An aspartate in a long loop of the target, a PqqD family protein from Desulfuromonas, stood out at the binding site: it accepted hydrogen bonds from the backbone of a run of glycines in a 94-residue minibinder. All effects on binding described here, like the structures behind them, were computed by a predictive model and were not measured in a laboratory.

Target sequence: MKKSQCLEVRFARQPSFVGREVAGEFILVPIIRRSEDVDCIYNLNEVGALIWQLLDGQRTAAEIGEQIVSEFEVDPARAEADLLELLQQLESVGAITPV

Starting binder: QNMTIFPPSEKIDKKDYIKVSKKEAREEIKIFVSKYAKENNLSEKRKKFIQELYLFLFENGWEVYVDKDKEELVIAGPGGGYIPLDFFDLSKKQ

Backbone model:
């Protein structure tokens, strides 16, 4: 899927992952057996944690990008690039799926 | 960069580790994290993070293992990879 086409996609969090704030850090981990080569622990920064919370199957990636720009007052082009990079990473590890 | 990835250790020989019973796991986590924090001069904030993280993982089905001879504790996820206490080091010493 081309990155520009990804902006129109809605993604949802997979139940095989759980995310929680742990002593001031946002931590995402697998809780269901999927592959023997993937038991990583993932640390999301403040922007990543917001993105994770918004991945509920109801919002397109473009809509999430707009909310990032609104809440963090950052360059829209950079916010979009960082968002698409995170979505690719989360999908590659099986934490989200297109809906 | 919005996500940092911490993979399991490839340096751990699984034959050296014994699974801790679920009854004992919380106490073993606290003991080993406290020792690790003292030996590595971790701040109270860093110690709290590591301990709460391991308890969170355990509460979500990750399994605790120890090697008493090496005085090491690791936690294993659903895929069986072992995560040592020093895996998530913003100020790590090895």
């Amino acid at each position: 899927m081309k990155k520009s086409q990804c902006l129109e996609v809605r993604f949802a969090r997979q139940p095989s992952f759980v995310g929680r704030e742990v002593a001031g850090e946002f931590i995402l981990v697998p809780i269901i057996r999927r592959s023997e080569d993937v038991d990583c622990i993932y640390n999301l920064n403040e922007v990543g944690a917001l993105i994770w919370q918004l991945l509920d199957g109801q919002r397109t990636a473009a809509e999430i990008g707009e909310q990032i720009v609104s809440e963090f007052e950052v360059d829209p082009a950079r916010a979009e690039a960082d968002l698409l990079e995170l979505l690719q990473q989360l999908e590659s590890v099986g934490a989200i799926t297109p809906v | 960069q919005n996500m940092t990835i911490f993979p399991p250790s490839e340096k751990i020989d699984k034959k050296d580790y014994i699974k801790v019973s679920k009854k004992e796991a919380r106490e073993e986590i606290k003991i080993f994290v406290s020792k690790y924090a003292k030996e590595n001069n971790l701040s109270e904030k860093r110690k709290k993070f590591i301990q709460e993280l391991y308890l969170f993982l355990f509460e979500n089905g990750w399994e605790v293992y120890v090697d008493k001879d090496k005085e090491e504790l690791v936690i294993a996820g659903p895929g069986g990879g072992y995560i040592p206490l020093d895996f998530f080091d913003l100020s790590k010493k090895q």

That aspartate was target Asp39, and its partners were binder Gly79, Gly80 and Gly81. The binder's first strand paired with target Ile41 and Asn43, while its second helix covered target Val22, Ile27 and Val29. Each trial edited the incumbent, the best binder so far, and its edits were carried forward only if predicted binding improved.

## Trial 1: Met3 and Glu59

Given p.Met3Lys and p.Glu59Asp, the variant was expected to fall short of the incumbent in binding. Binder Met3 had nestled among target Tyr42, Leu44, Leu86, Gln89 and Leu90, whereas lysine only grazed the edge of this pocket, probably because its charge suited the nonpolar lining poorly. Binder Asn2 also lost a hydrogen bond to target Asn45, and Asp59 gave up a faint contact with target Arg20.

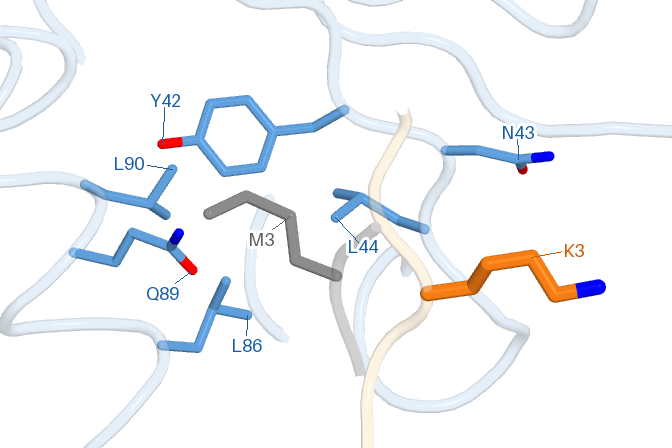
The p.Met3Lys edit, with the old side chain gray, the new one orange and target residues, including Tyr42, Leu44 and Leu86, blue. Only one of the repeated predictions is pictured each time, with dashes for its possible hydrogen bonds; the text counts only contacts that most of the models share.

## Trial 2: Gln1 and Gly77

After p.Gln1Met and p.Gly77Ala, the modelled interface was plausibly less stable. Binder Met1 kept the backbone hydrogen bond to target Asn45. Ala77 pressed against target Asp39, while binder Trp62 and Pro78 both lost hold of target Pro30, suggesting that even an added methyl group could disturb this region.

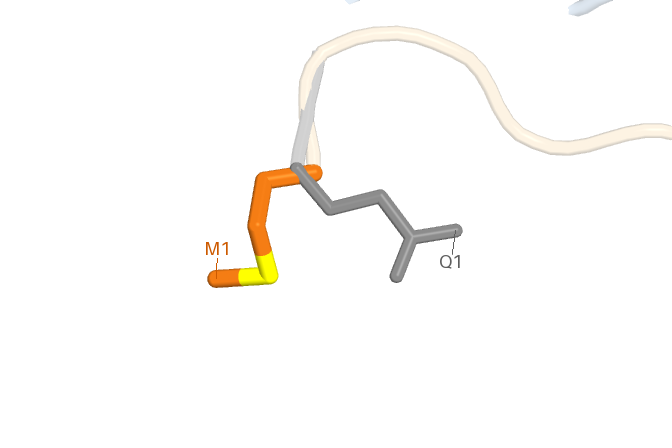
The p.Gln1Met edit, with no target residue near enough to be drawn.

## Trial 3: Ile5 and Asp86

After p.Ile5Lys and p.Asp86Lys, the binder showed parity in predicted affinity with the incumbent, and neither edit was kept. Lys5 lay against target Cys40 and Tyr42 as isoleucine had, presumably using the hydrocarbon part of its side chain. Binder position 86 made no lasting contact in either form.

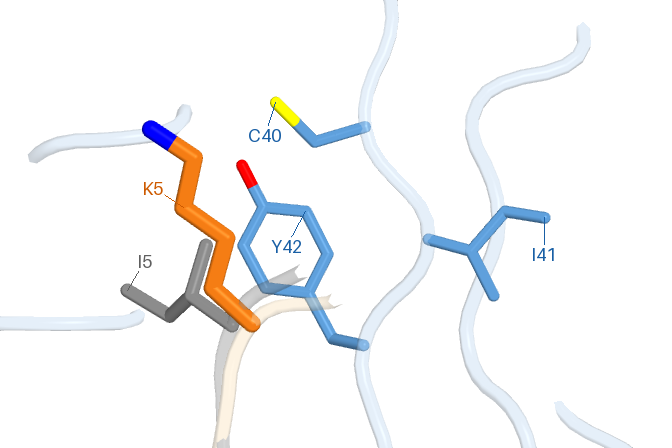
The p.Ile5Lys edit beside target Cys40, Ile41 and Tyr42.

## Trial 4: Glu59 and Pro78

With the incumbent as the baseline, p.Glu59Gly and p.Pro78Ser lowered predicted affinity. Binder Pro78 had rested along target Pro30 through Arg33, of which serine retained only Arg33. Its backbone gained a hydrogen bond to target Asp39, but binder Gly81 lost one. Gly59 no longer brushed target Arg20 and may also have loosened its helix.

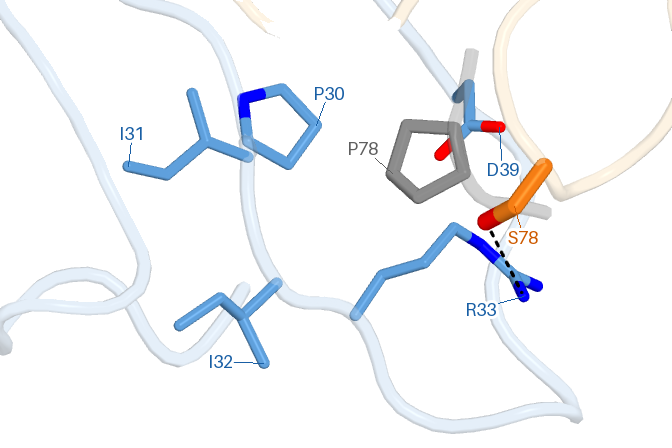
The p.Pro78Ser edit with target Pro30 through Arg33 and Asp39.

## Trial 5: Leu53 and Asn60

For this binder, p.Leu53Ile and p.Asn60Asp were predicted to hinder binding severely. Leu53 had touched target Ile27, and Asn60 target Ile31. The variant could not be placed reliably on the target, so its contacts were unknown. A beta-branched residue in a helix and a charge beside nonpolar side chains were both possible causes.

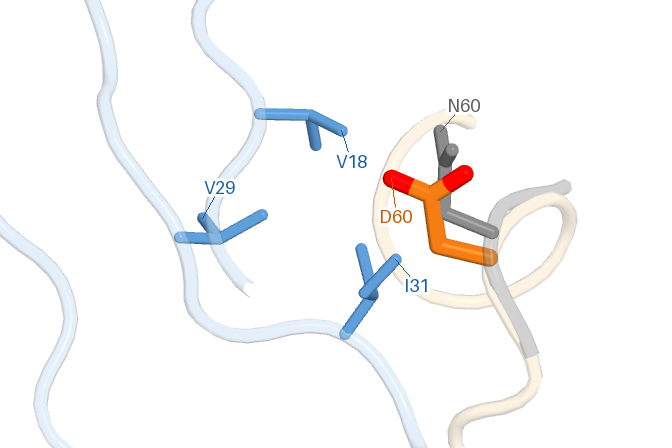
The p.Asn60Asp edit near target Val18, Val29 and Ile31.

## Trial 6: Gly77 and Phe88

Under p.Gly77Ala and p.Phe88Tyr, computed affinity went down. The hydroxyl-bearing Tyr88 formed a new hydrogen bond to target Glu25. However, Ala77 again leaned on target Asp39, and binder Gly80 and Gly81 lost their bonds to that aspartate. This strengthened the suspicion against alanine, although it was never tested alone.

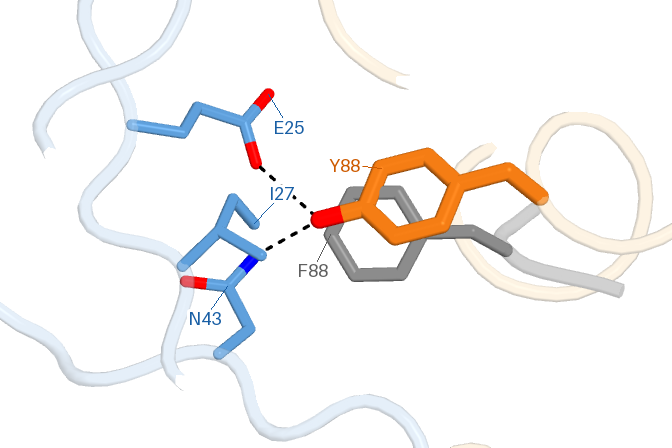
The p.Phe88Tyr edit with target Glu25, Ile27 and Asn43.

## Trial 7: Pro7 and Phe49

Given p.Pro7Met and p.Phe49Leu, the variant was expected to bind far more weakly than the incumbent. The ring of binder Phe49 had spanned target Val22, Ala23, Glu25 and Ile27, but the smaller leucine reached only Ala23. Binder Pro78 also lost much of its packing. New contacts from Met7 to target Val38 and Cys40 evidently did not compensate.

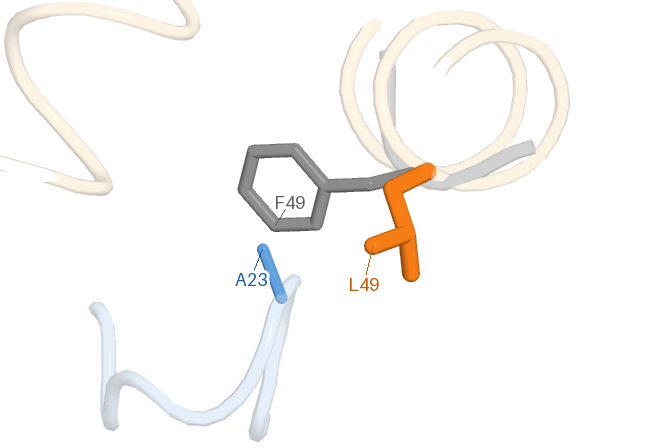
The p.Phe49Leu edit beside target Ala23, with the old binder superimposed on the new pose.

## Trial 8: Asn2 and Pro78

The predicted interface after p.Asn2Asp and p.Pro78Ala was plausibly less stable. Binder Asp2 preserved the hydrogen bonds to target Asn45 but brought a negative charge close to target Asp82. Ala78 kept only target Ile32 from the stretch that proline had covered. Repulsion, reduced packing or both could have been responsible.

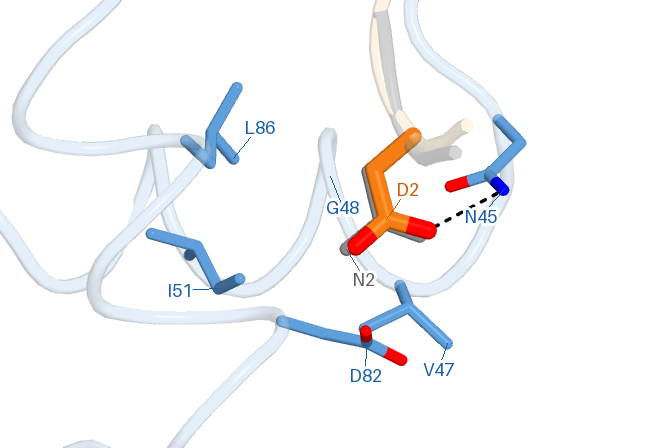
The p.Asn2Asp edit among target residues including Asn45, Val47 and Asp82.

## Trial 9: Ile5 and Leu57

After p.Ile5Lys and p.Leu57Gln, predicted affinity was about level with that of the incumbent, which stayed in place. Lys5 again maintained the contacts with target Cys40 and Tyr42. Binder position 57 exchanged target Val29 for Ile41, so the polar glutamine may have recovered roughly what it surrendered.

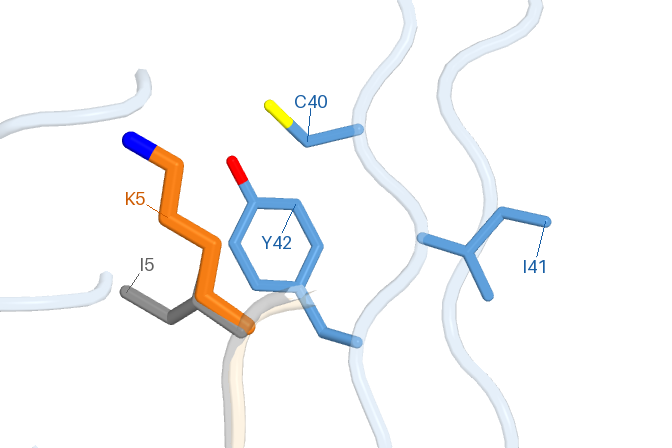
The p.Ile5Lys edit against target Cys40, Ile41 and Tyr42.

## Trial 10: Gly79 and Gly80

Relative to the incumbent, p.Gly79Arg and p.Gly80Lys sharply lowered computed affinity. Positive charges might have seemed natural partners for target Asp37 and Asp39, yet the new residues only skimmed that loop. Their backbone hydrogen bonds to Asp39 disappeared and the binder shifted, suggesting that close backbone approach mattered more than opposite charge.

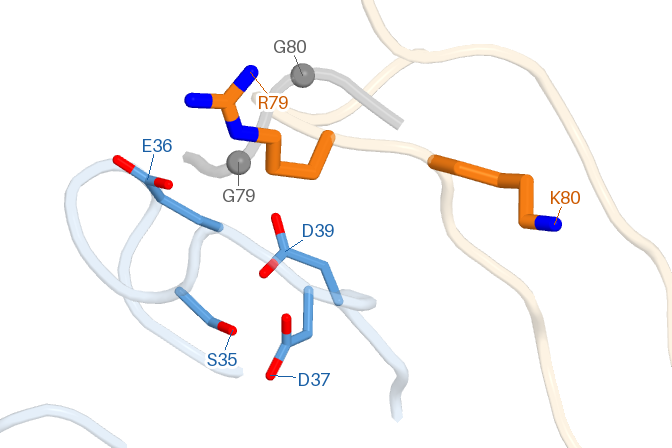
The p.Gly79Arg and p.Gly80Lys edits with target Ser35, Glu36, Asp37 and Asp39.

## Trial 11: Leu53 and Gly79

Together, p.Leu53Met and p.Gly79Ile greatly hindered predicted binding. Ile79 set a branched, nonpolar group against target Asp37 and Asp39 and forfeited the backbone hydrogen bond, probably a poor exchange beside carboxylates. Binder Pro78 slipped from target Ile31 and Arg33. Met53 added target Val22, but neighbouring binder Phe49 lost target Ile27, so either edit could have contributed.

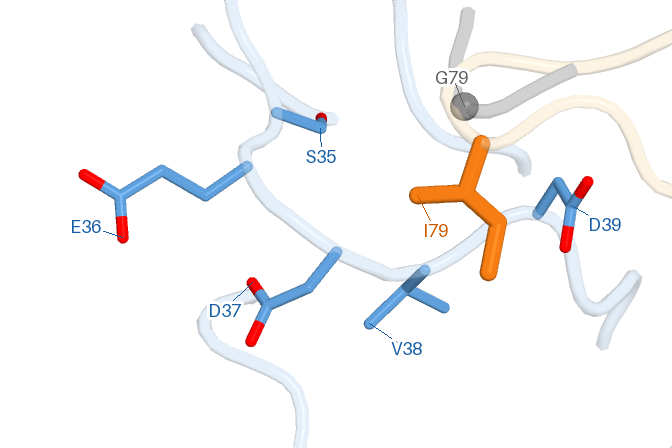
The p.Gly79Ile edit beside target Ser35 through Asp39.

## Trial 12: Phe6 and Glu52

Under p.Phe6Ala and p.Glu52Asn, modelled affinity fell steeply. The contacts did not explain so large a change: Ala6 still paired with and touched target Ile41, while Asn52 lost only a glancing contact with target Ala23. The missing aromatic ring may have supported the binder's own structure.

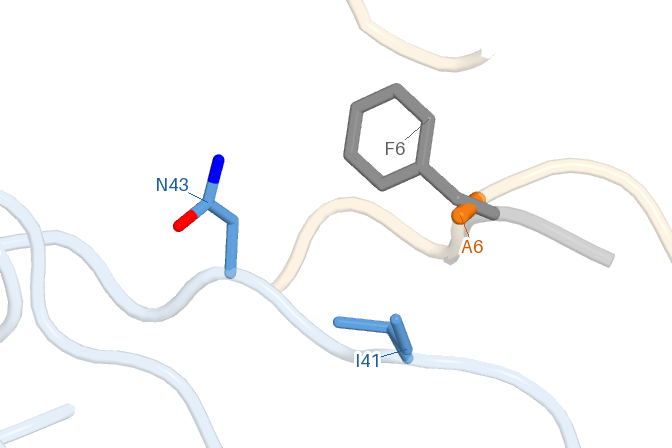
The p.Phe6Ala edit with target Ile41 and Asn43.

## Trial 13: Phe56 and Pro78

Given p.Phe56Ala and p.Pro78Gly, the variant was expected to fall far short of the incumbent in binding. Binder Phe56 had covered target Val18, Arg20, Val22, Ile27 and Val29, whereas alanine reached only Arg20. Gly78 traded proline's packing for a backbone hydrogen bond to target Asp39. As with serine there, that bond apparently could not offset the accompanying losses.

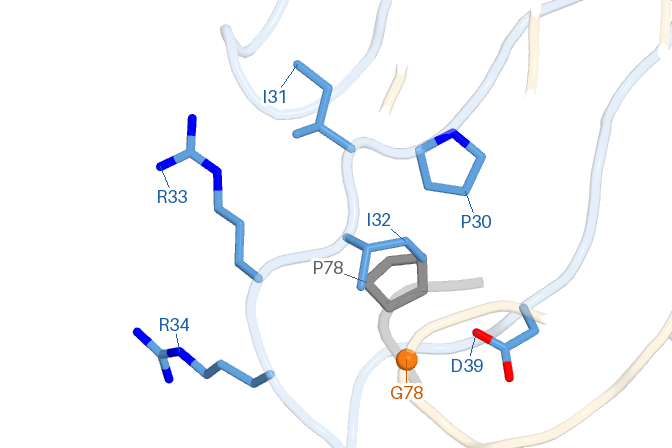
The p.Pro78Gly edit with target Pro30 through Arg34 and Asp39.

## Trial 14: Ile5 and Gly79

After p.Ile5Arg and p.Gly79Asn, the modelled interface was plausibly more stable, and this variant became the incumbent. Unlike arginine or isoleucine, Asn79 preserved the backbone hydrogen bond to target Asp39. Its compact amide added bonds to that aspartate and to the backbone of target Arg34. Arg5 simply retained target Cys40 and Tyr42, so the contacts pointed toward position 79, although the edits were not separated.

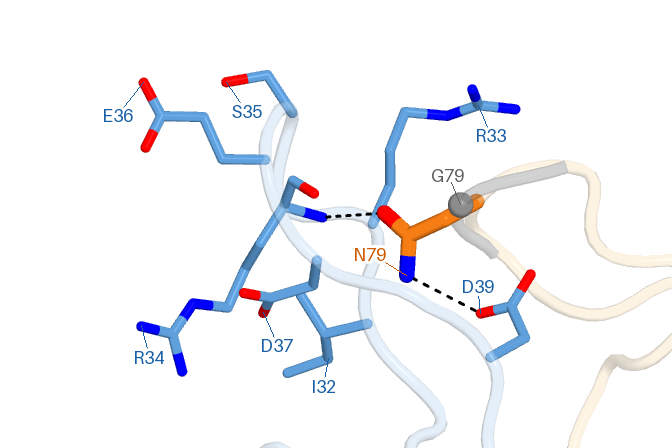
The p.Gly79Asn edit among target loop residues including Arg34, Asp37 and Asp39.

## Trial 15: Pro8 and Glu52

After p.Pro8Arg and p.Glu52Leu, the binder showed a predicted loss in affinity relative to the new incumbent. Pro8 had sat against target Val38, Asp39 and Cys40, and arginine lost the Asp39 contact despite its charge. Leu52 could not make glutamate's hydrogen bond to the backbone of target Ala23. This trial alone could not distinguish the two losses.

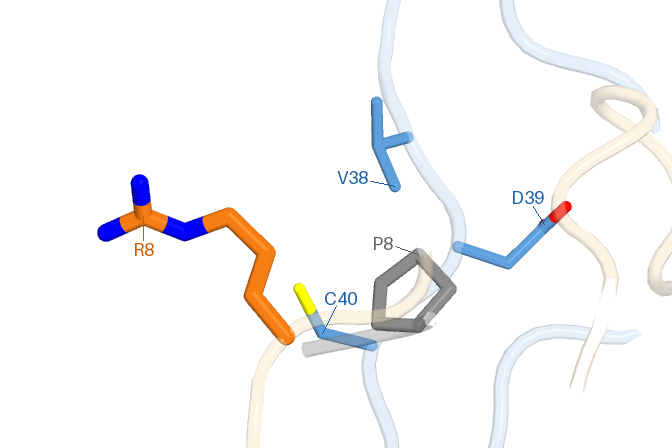
The p.Pro8Arg edit beside target Val38, Asp39 and Cys40.

## Trial 16: Pro8 and Gly77

Against the incumbent, p.Pro8Tyr and p.Gly77Asn lowered predicted affinity by a wide margin. Tyr8 gained a backbone hydrogen bond with target Asp39, while Asn77 merely brushed target Ile32. Binder Met3 lost target Leu90, and binder Trp62 let go of target Pro30. Every replacement of Gly77 had now coincided with lost Pro30 contact, suggesting little room for a side chain.

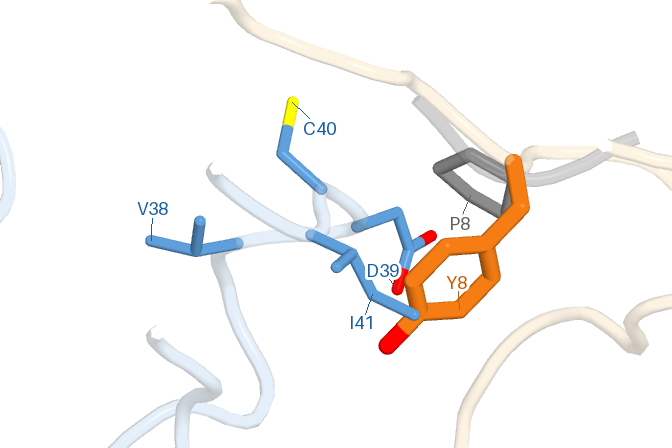
The p.Pro8Tyr edit with target Val38 through Ile41.

## Trial 17: Glu52 and Lys92

For this binder, p.Glu52Leu and p.Lys92Gly were predicted to help binding, and both were carried forward. The contacts offered little explanation. Leu52 again lost the hydrogen bond and only grazed target Val22 and Ala23, while position 92 had no persistent target contact. Elsewhere, binder Trp62 gained target Val29. Because trial 15 shared Leu52, its setback more likely arose from Arg8.

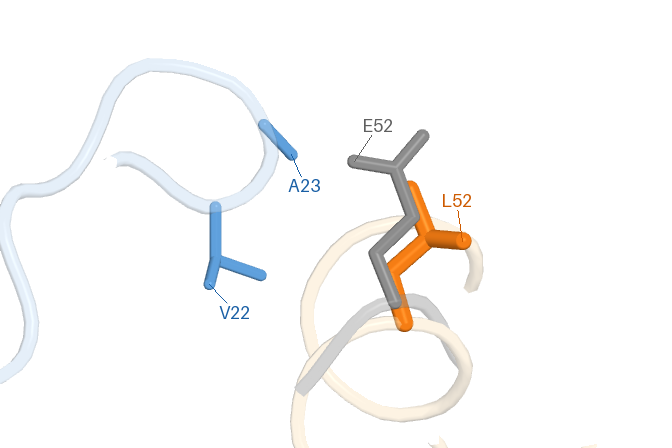
The p.Glu52Leu edit near target Val22 and Ala23.

## Trial 18: Met3 and Phe88

Under p.Met3Ile and p.Phe88Leu, expected affinity went down. Binder Ile3 kept target Tyr42, Leu44 and Leu86 but no longer reached Gln89 or Leu90. Binder position 88 had no stable target contact before or after. The pocket therefore seemed to favor methionine's length as well as its nonpolar character.

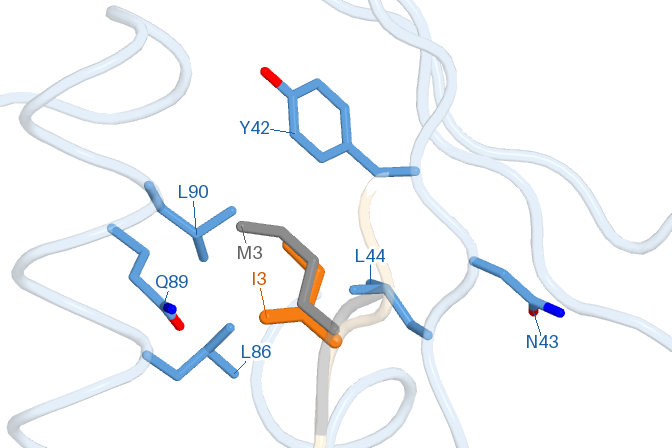
The p.Met3Ile edit with target residues including Tyr42, Leu44, Leu86, Gln89 and Leu90.

## Trial 19: Asn2 and Trp62

Given p.Asn2His and p.Trp62Val, the variant was expected to trail far behind the incumbent in binding. Binder Trp62 had lain against target Val29, Pro30, Asp39 and Ile41 and donated a hydrogen bond to the Pro30 backbone. Valine, small and without a side-chain donor, only skirted target Ile31. His2 kept its bonds to target Asn45 and broadened its packing, making the loss of tryptophan the likelier cause.

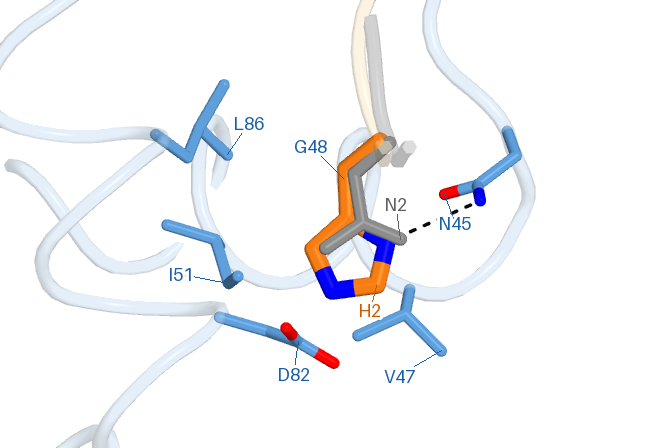
The p.Asn2His edit with target residues including Asn45, Asp82 and Leu86.

## The resulting design

The best design overall came from trial 17. It carried p.Ile5Arg, p.Glu52Leu, p.Gly79Asn and p.Lys92Gly, had a confidently modelled interface, and was predicted to bind better than the starting binder.

Final binder: QNMTRFPPSEKIDKKDYIKVSKKEAREEIKIFVSKYAKENNLSEKRKKFIQLLYLFLFENGWEVYVDKDKEELVIAGPNGGYIPLDFFDLSGKQ

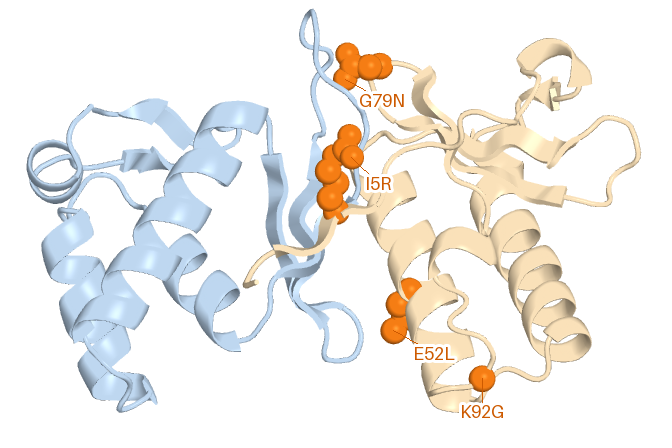
The whole final complex, with the target pale blue, the binder pale orange and side chains that differ from the start as orange spheres.

The predictions favored a binder strand paired with the backbone of target Ile41, Asn43 and Asn45. Along this segment they favored a long, nonpolar Met3 reaching target Leu86 and Leu90, with a neutral Asn2, an aromatic Phe6 and Pro8 retained. Position 5 accepted isoleucine, lysine or arginine. On the binder's helix, the broad rings of Phe49 and Phe56, with Leu53 between them, suited the nonpolar surface around target Val22 and Ile27, and position 52 accepted leucine.

At the target loop bearing Asp39, the favored arrangement was binder Trp62 and Pro78 for packing, glycines at 77, 80 and 81 for close approach, and a small hydrogen-bonding asparagine at 79. Since edits came in pairs, these individual preferences remained inferences. The predictions disfavored designs that shrank the interface aromatics, put a charge at position 3 or an acid near target Asp82, replaced Pro8 or Pro78, or crowded the glycine-rich segment at the expense of its backbone hydrogen bonds.